Redesigning a nanobody against a YokE-like PH domain protein

The target is a YokE-like PH domain-containing protein from Bacillaceae, possibly just one domain of it. Its site combines a helical surface of charged and nonpolar side chains with neighbouring strands and a loop.

Target sequence: MGQRRDLKELSMYLEEDERIFLYVQSKLDERNGILGVTQNRILFTHKPLMKPAYLDTTSYDSIDYILYTEGTGEGELSIHMNNGDIKYVTSHRLIHLKGVSDIVRMFVNNHQRDLLFRNTFNRKQLLE

Starting nanobody sequence: QLQLVESGGGLVQPGGSLRLSCEASGFTSSTSSRYWYRQAPGKQRELVAFILSFGYAIYADSVKGRFTISRDNAKNTVYLQMNSLRPEDTAIYYCAKQDDRPRRNKFYWGKGTPVTVSS

In silico complex, binder last:
């Protein structure tokens, strides 16, 4: 019903070869919309009736860490940016918001660890 | 001590199958997301598949249709069933699990299990 329209709206902003892994109906800064996660970034769209769409995008490189907490019937994802800013996303879709949190943490960790992993790639010296 | 231990790797001919297992121990939560990565010699580590707490599975395009990730939360174990194996699947396979504690940007990694697909 509305879910295919939600995915279609998110896909309008994707770059070539960019893939949405998961999306969730959510609220960001008092805007009701759709949060989606790709291999490169977090996307949030809000499309009010008869008005231009709102787009917020957060690159994984700009994220310090995220926290996921649950209250009664509502989850909150706080995105702590390297510059000190915090973005708050809430949703009644707890399981999907938790899944988004897990995916974001995976990509944030991979970006940081990929650089560290390359720098410590001298494991051949240890094995020999 | 927090550990992830992979098993099930080995040498197999093209077209063959292997089943990898990754048992987690020392963790207080069995419901976090679980991951399989691989690294071939001279290449960057790449995501193979992951599975969310509710069973939603996501696969890299290169393995979709051939590999299946599954989980047994009671045993704190995640599996990777690898079918129709190809030489390009040759790599060390690592399982991973996120740290569920707040303000932790940490992944826990296993030591890896080597898989060689060769005639």
């Amino acid at each position: 019903m509305g879910q295919r329209r939600d995915l279609k709206e998110l896909s309008m902003y994707l770059e070539e070869d960019e893939r949405i892994f998961l999306y969730v109906q959510s609220k960001l800064d008092e805007r009701n919309g759709i949060l989606g996660v790709t291999q490169n970034r977090i996307l949030f769209t809000h499309k009010p009736l008869m008005k231009p769409a709102y787009l917020d995008t957060t690159s994984y490189d700009s994220i310090d860490y995220i926290l996921y907490t649950e209250g009664t019937g509502e989850g909150e994802l706080s995105i702590h940016m390297n510059n000190g800013d915090i973005k708050y996303v809430t949703s009644h879709r707890l399981i999907h918001l938790k899944g988004v949190s897990d995916i974001v943490r995976m990509f944030v960790n991979n970006h940081q660890r990929d650089l560290l992993f390359r720098n410590t790639f001298n494991r051949k010296q240890l094995l020999e | 001590q927090l550990q992830l231990v992979e098993s099930g790797g080995g040498l197999v001919q093209p077209g063959g199958s292997l089943r990898l297992s990754c048992e987690a121990s020392g963790f207080t939560s069995s419901t976090s997301s679980r991951y399989w990565y691989r690294q071939a010699p001279g290449k960057q580590r790449e995501l193979v598949a992951f599975i969310l707490s509710f069973g939603y599975a996501i696969y890299a395009d290169s393995v979709k249709g051939r590999f299946t990730i599954s989980r047994d939360n009671a045993k704190n174990t995640v599996y990777l069933q690898m079918n129709s194996l190809r030489p390009e699947d040759t790599a060390i396979y690592y399982c991973a699990k996120q740290d569920d504690r707040p303000r932790r940007n940490k992944f826990y990694w296993g030591k890896g299990t080597p898989v060689t697909v060769s005639s």

Every structure and binding verdict here comes from computation, with no experimental measurement behind it. Numbering runs sequentially along each chain and follows no antibody scheme. Edits always concern the binder, whose binding loops are CDR1, CDR2 and CDR3, and target residues are identified as such. Each variant is built from and compared with the working design, the best so far.

Problem: What do Tyr56→Phe and Ile58→Gln in CDR2, with Asp100→Gln in CDR3, do to the starting design?

Solution: Predicted affinity falls sharply, and the variant has no reliable bound structure. Phe56 lacks the hydroxyl that probably makes Tyr56's hydrogen bond to the backbone of target Phe21, while Gln58 puts a polar group where isoleucine rests against that residue. Either could hurt. The starting design stays.

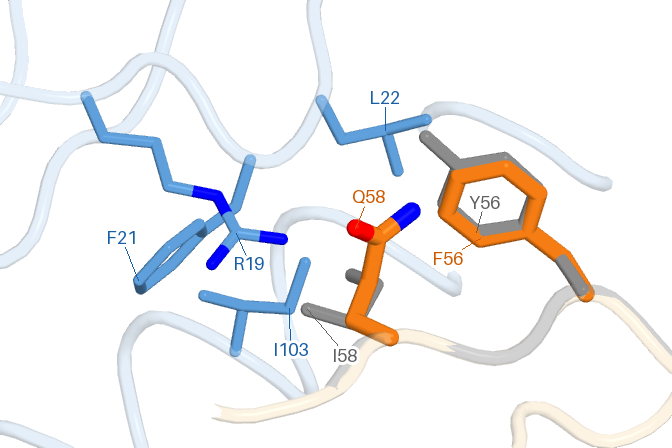
Ile58→Gln and Tyr56→Phe overlaid on the earlier pose near target Phe21 and Leu22, with old side chains gray, new ones orange and target residues blue. The close-ups each come from a single predicted structure, whose polar contacts are dashed; the text follows the consensus of the predictions, so the two can differ.

Problem: How does Ser33→His in CDR1 fare with Phe50→Ile and Phe54→Met in CDR2?

Solution: The set is predicted to be severely damaging and is dropped. Ser33 hydrogen-bonds to target Asp102, Phe50 covers target Ile103 and Met106, and Phe54 meets target Ile95. The variant cannot be placed with confidence, so crowding at 33 and lost aromatic surface are only possible explanations.

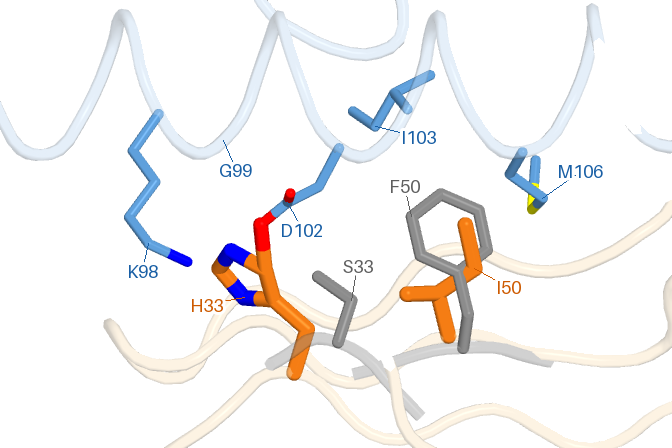
Ser33→His and Phe50→Ile near target Asp102, Ile103 and Met106.

Problem: What follows from Phe50→Tyr and Leu52→Met in CDR2, plus Gln98→Leu in CDR3?

Solution: This variant is predicted to bind far more weakly and is discarded. It adds a hydroxyl to a ring facing nonpolar residues, alters the side chain over target Gly99, and removes Gln98's means of hydrogen-bonding to target Asp102 and Arg105. No dependable pose emerges, and the culprit is unclear.

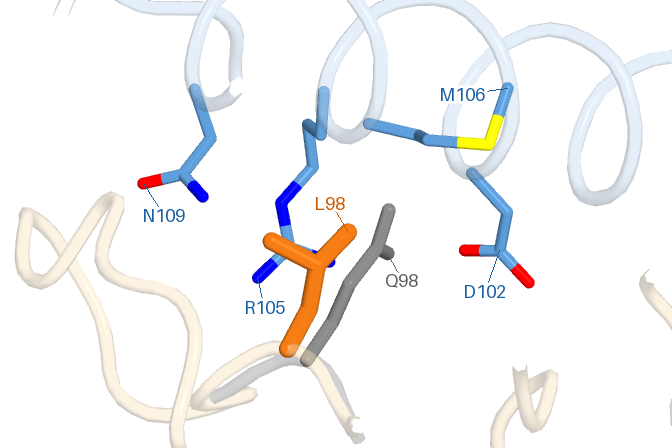
Gln98→Leu overlaid on the earlier pose near target Asp102 and Arg105.

Problem: What if Phe54→Ser accompanies the CDR3 edits Arg104→Phe and Asn105→Ser?

Solution: Predicted affinity falls steeply, so none is kept. Serine probably cannot match Phe54's nonpolar contact with target Ile95. Asn105 had hydrogen-bonded to the backbone of target Asp64, whereas Arg104 had only grazed target Arg105. Where the replacements sit is uncertain.

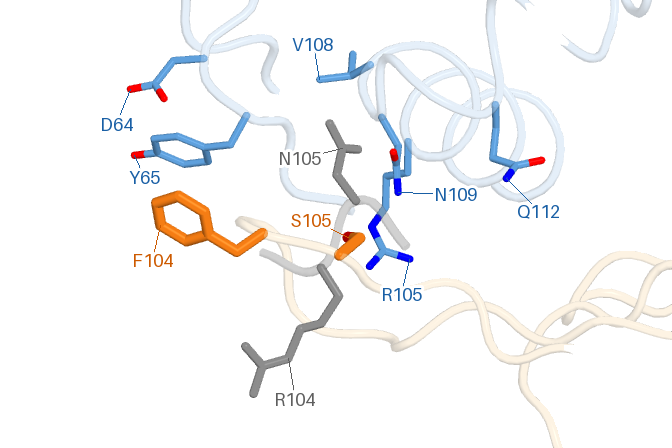
Asn105→Ser and Arg104→Phe near target Asp64, Tyr65 and Arg105.

Problem: What comes of Tyr56→Lys in CDR2, with Gln98→Leu and Arg104→Glu in CDR3?

Solution: Predicted affinity rises, and this becomes the working design. Lys56 gives up the hydrogen bond to target Phe21 but still lies against target Leu22. Leu98 trades hydrogen bonds for close contact with target Asp102 and Arg105, suggesting that the carbon portions of these charged residues can support a nonpolar partner. Glu104 has no lasting contact, and Phe54 now also reaches target His96. Gln98→Leu was in a losing variant too, so its companions evidently matter.

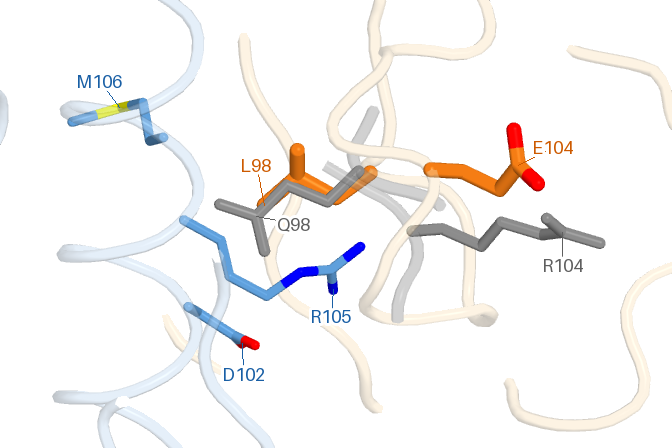
Gln98→Leu and Arg104→Glu with target Asp102, Arg105 and Met106.

Problem: How do Phe54→Asn in CDR2 and Arg103→Met and Asn105→Tyr in CDR3 perform?

Solution: They are predicted to be highly damaging and are left behind, with no trustworthy pose. Polar asparagine may be a poor substitute for the ring against target Ile95 and His96. Arg103's contact with target Tyr65 is also at stake, while Asn105 had been only lightly engaged.

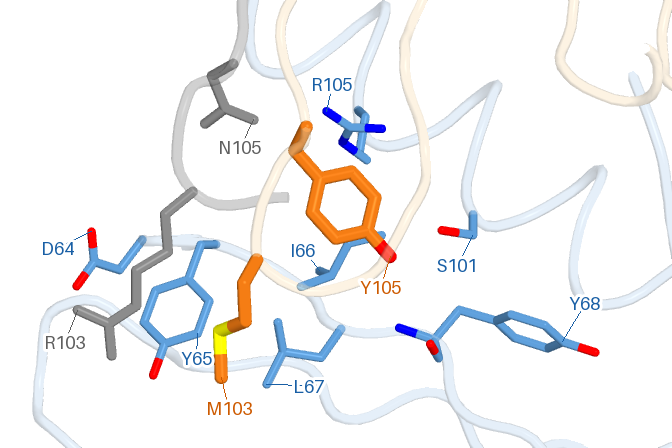
Asn105→Tyr and Arg103→Met overlaid on the earlier pose near target Asp64, Tyr65 and Leu67.

Problem: What about Phe54→His and Lys56→Met in CDR2, with Pro102→Leu in CDR3?

Solution: The variant is predicted to bind much more weakly and is rejected. His54 keeps target Ile95 but loses target His96, to which Met56 shifts. Leu102, like proline, touches target Leu67. Ser53 gains hydrogen bonds to target Lys98 and Asp102, but Ile58 leaves target Phe21 and Leu98 leaves target Asp102. The new polar bonds apparently do not repay the lost packing.

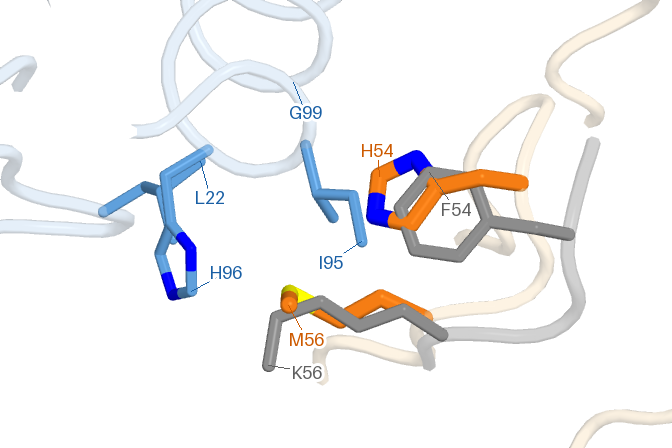
Phe54→His and Lys56→Met near target Leu22, Ile95 and His96, with the old binder overlaid on the new pose.

Problem: What happens with Tyr35→His in CDR1 and Pro102→Ser and Glu104→Arg in CDR3?

Solution: The combination is predicted to be advantageous and is carried forward. His35 retains the contact with target Met106, Ser102 leaves target Leu67 to brush target Arg105, and the restored Arg104 has no stable partner. The unedited Asp100 now forms salt bridges with target Lys98 and Arg105, despite nearing the negative target Asp102. Removing proline may free the loop to make them, though no edit is tested alone.

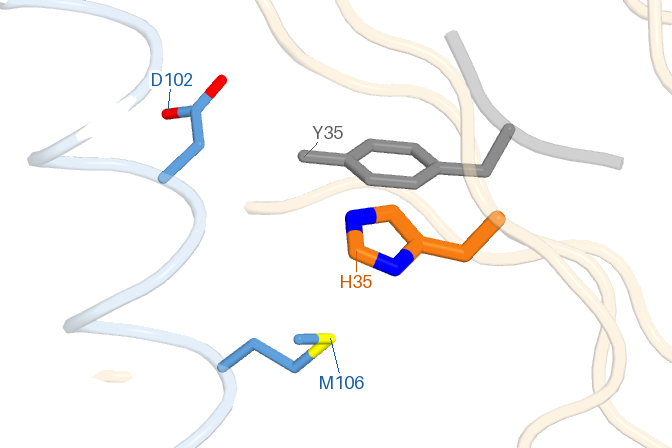
Tyr35→His near target Asp102 and Met106.

Problem: Where do Ser32→Ala, Phe50→Tyr and Asn105→Trp, one in each loop, lead?

Solution: Predicted affinity falls heavily, and the working design stands. Ser32 is marginal to the interface, but Asn105 lies against target Arg105, its backbone bonded to target Asn109. Tryptophan may not fit there, and Tyr50 again brings a hydroxyl to a nonpolar patch. There is no credible pose to confirm either idea.

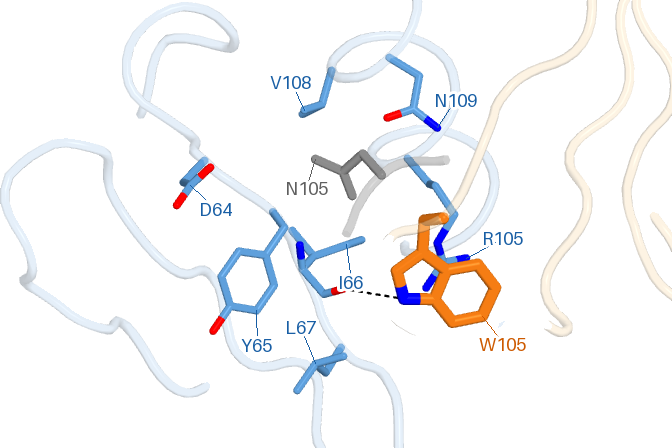
Asn105→Trp near target Asp64, Arg105 and Asn109.

Problem: What is the effect of Ile58→Met in CDR2, with Asp99→Trp and Asn105→Glu in CDR3?

Solution: It is predicted to be very damaging, and nothing is retained. Met58 still meets target Phe21, but Trp99 loses the backbone hydrogen bond to target Arg105, and Glu105 only skims target Arg105 and Asn109. Asp100 also loses its bridge to target Lys98, pointing to a loosened CDR3.

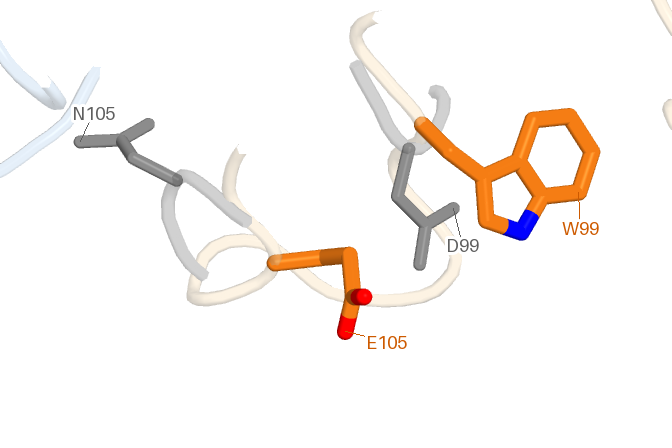
Asn105→Glu and Asp99→Trp, with the old binder overlaid on the new pose.

Problem: How does CDR2 take Phe50→Trp, Ser53→Gly and Tyr59→Arg?

Solution: The variant is predicted to bind far more weakly and is set aside. Trp50 keeps target Met106 and reaches target Phe107, Phe117 and Phe121, but leaves target Ile103. Positions 53 and 59 make little contact before or after. Fit over the helix may matter more than extra aromatic neighbours, although the contacts do not clearly explain so large a loss.

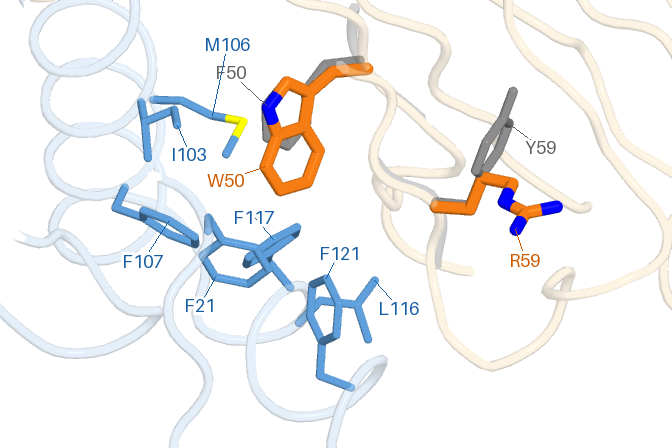
Phe50→Trp and Tyr59→Arg near target Ile103, Met106, Phe117 and Phe121.

Problem: What results from Ser53→Asp and Ile58→Lys in CDR2, plus Asp99→Gly in CDR3?

Solution: Predicted affinity falls a long way, the pose is unresolved, and the edits are dropped. Charges arrive where Ser53 grazed target Ile95 and Ile58 met target Phe21, both nonpolar partners. Glycine may also loosen the backbone that bonds to target Arg105.

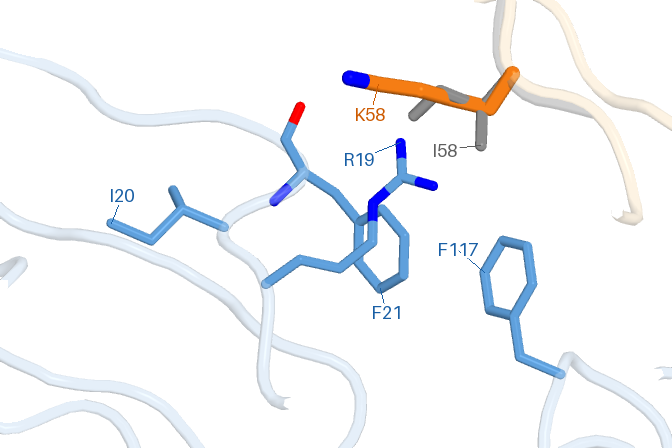
Ile58→Lys overlaid on the earlier pose near target Arg19 and Phe21.

Problem: What does Ser33→Arg in CDR1 do alongside Ile58→Leu and Tyr59→Phe in CDR2?

Solution: Together they are predicted to be strongly damaging and are not adopted. Ser33 sits close to target Asp102, bonding through both backbone and side chain. Arginine offers a complementary charge but may be too long. With no convincing bound arrangement, the milder CDR2 edits cannot be cleared.

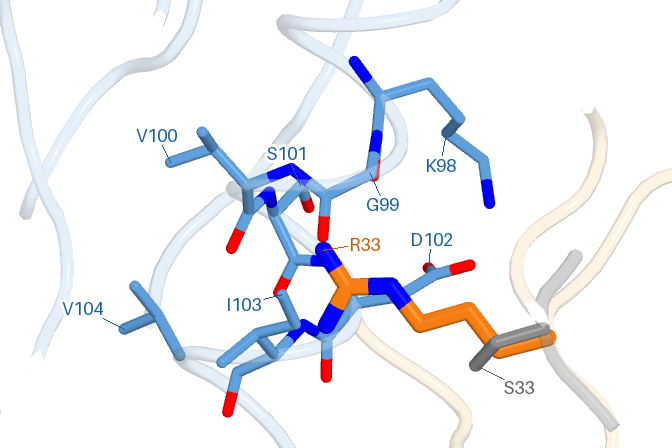
Ser33→Arg overlaid on the earlier pose near target Lys98, Gly99 and Asp102.

Problem: How does CDR3 respond to Leu98→Glu, Arg103→Ile and Phe107→Tyr?

Solution: Predicted affinity falls, leaving the working design in place. Ile103 stays against target Tyr65 and Leu67 but loses the hydrogen bond to the tyrosine, while Tyr107 gains one to the backbone of target Met106. Glu98 bridges to target Arg105 but sits near the like-charged target Asp102. Asp99 and Asp100 lose their bonds to that arginine, so the new bridge may displace existing ones.

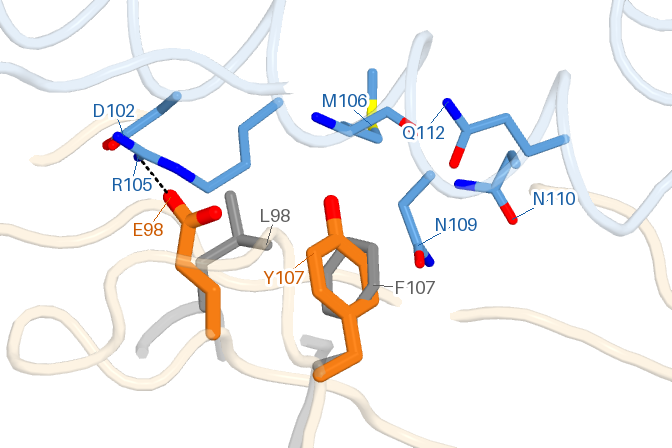
Leu98→Glu and Phe107→Tyr near target Asp102, Arg105, Met106 and Asn109.

Problem: What do Arg103→Pro, Asn105→Gly and Lys106→Asp do in the same loop?

Solution: This variant is predicted to bind more tightly and becomes the working design. Pro103 gives up the hydrogen bond to target Tyr65 but still nestles against it and target Leu67, adding a backbone-to-backbone bond with target Ile66. Gly105 keeps the backbone bond to target Asn109. Where Lys106 had no lasting partner, Asp106 hydrogen-bonds to target Asn109 and forms a salt bridge with target Arg113. Loop shape and charge pairing may both help, outweighing Ser33's lost side-chain bond to target Asp102.

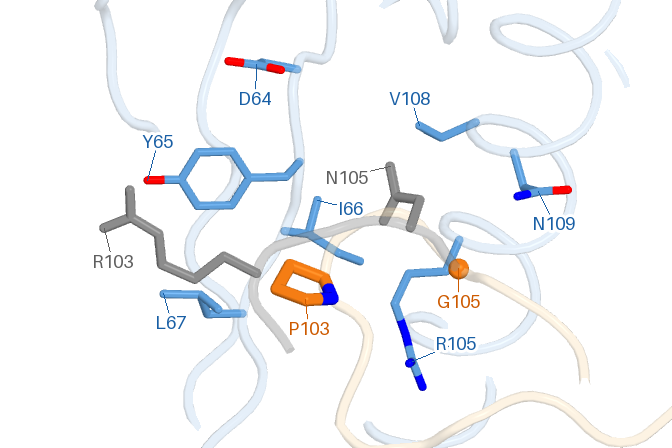
Arg103→Pro and Asn105→Gly near target Tyr65, Ile66, Leu67 and Asn109.

Problem: What happens when Ser53→Met in CDR2 joins Leu98→Gly and Ser102→Asn in CDR3?

Solution: Predicted affinity falls greatly, and the edits are discarded. None of the new residues holds a target contact. Leu98's fit against target Asp102 and Arg105 disappears, as do the backbone bonds from positions 102, 103 and 105. CDR2 gains contacts, but these seem not to offset a less anchored CDR3.

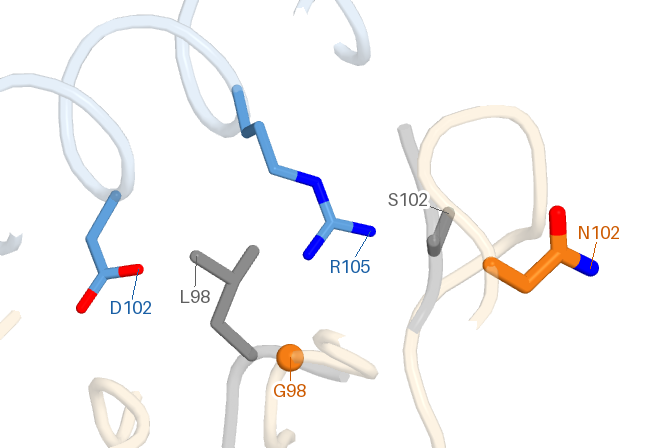
Leu98→Gly and Ser102→Asn near target Asp102 and Arg105.

The best design overall carries Tyr35→His, Tyr56→Lys, Gln98→Leu, Pro102→Ser, Arg103→Pro, Asn105→Gly and Lys106→Asp. It is predicted to bind far more tightly than the start, through a confidently modelled interface.

Final nanobody sequence: QLQLVESGGGLVQPGGSLRLSCEASGFTSSTSSRHWYRQAPGKQRELVAFILSFGKAIYADSVKGRFTISRDNAKNTVYLQMNSLRPEDTAIYYCAKLDDRSPRGDFYWGKGTPVTVSS

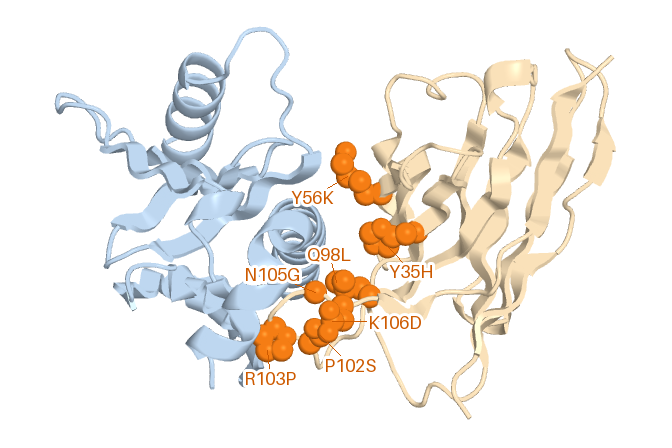
The final complex, with the target pale blue, the binder pale orange and side chains that differ from the start as orange spheres.

Because edits come in groups, single-position preferences remain inferences. The predictions favor a nonpolar CDR2 face: Phe50 over target Ile103 and Met106, Leu52 over target Gly99, Phe54 by target Ile95 and His96, and Ile58 against target Phe21. In CDR1, they favor small Ser33 beside target Asp102 and accept histidine at 35.

In CDR3, they favor leucine at 98, aspartate at 100 facing target Lys98 and Arg105, and aspartate at 106 facing target Arg113. Asp99, Ser102, Pro103 and Gly105 supply backbone hydrogen bonds that appear worth preserving. The predictions argue against bulk at 33 or 105, glycine or glutamate at 98, and replacing Phe50, Phe54 or Ile58, even with similar side chains.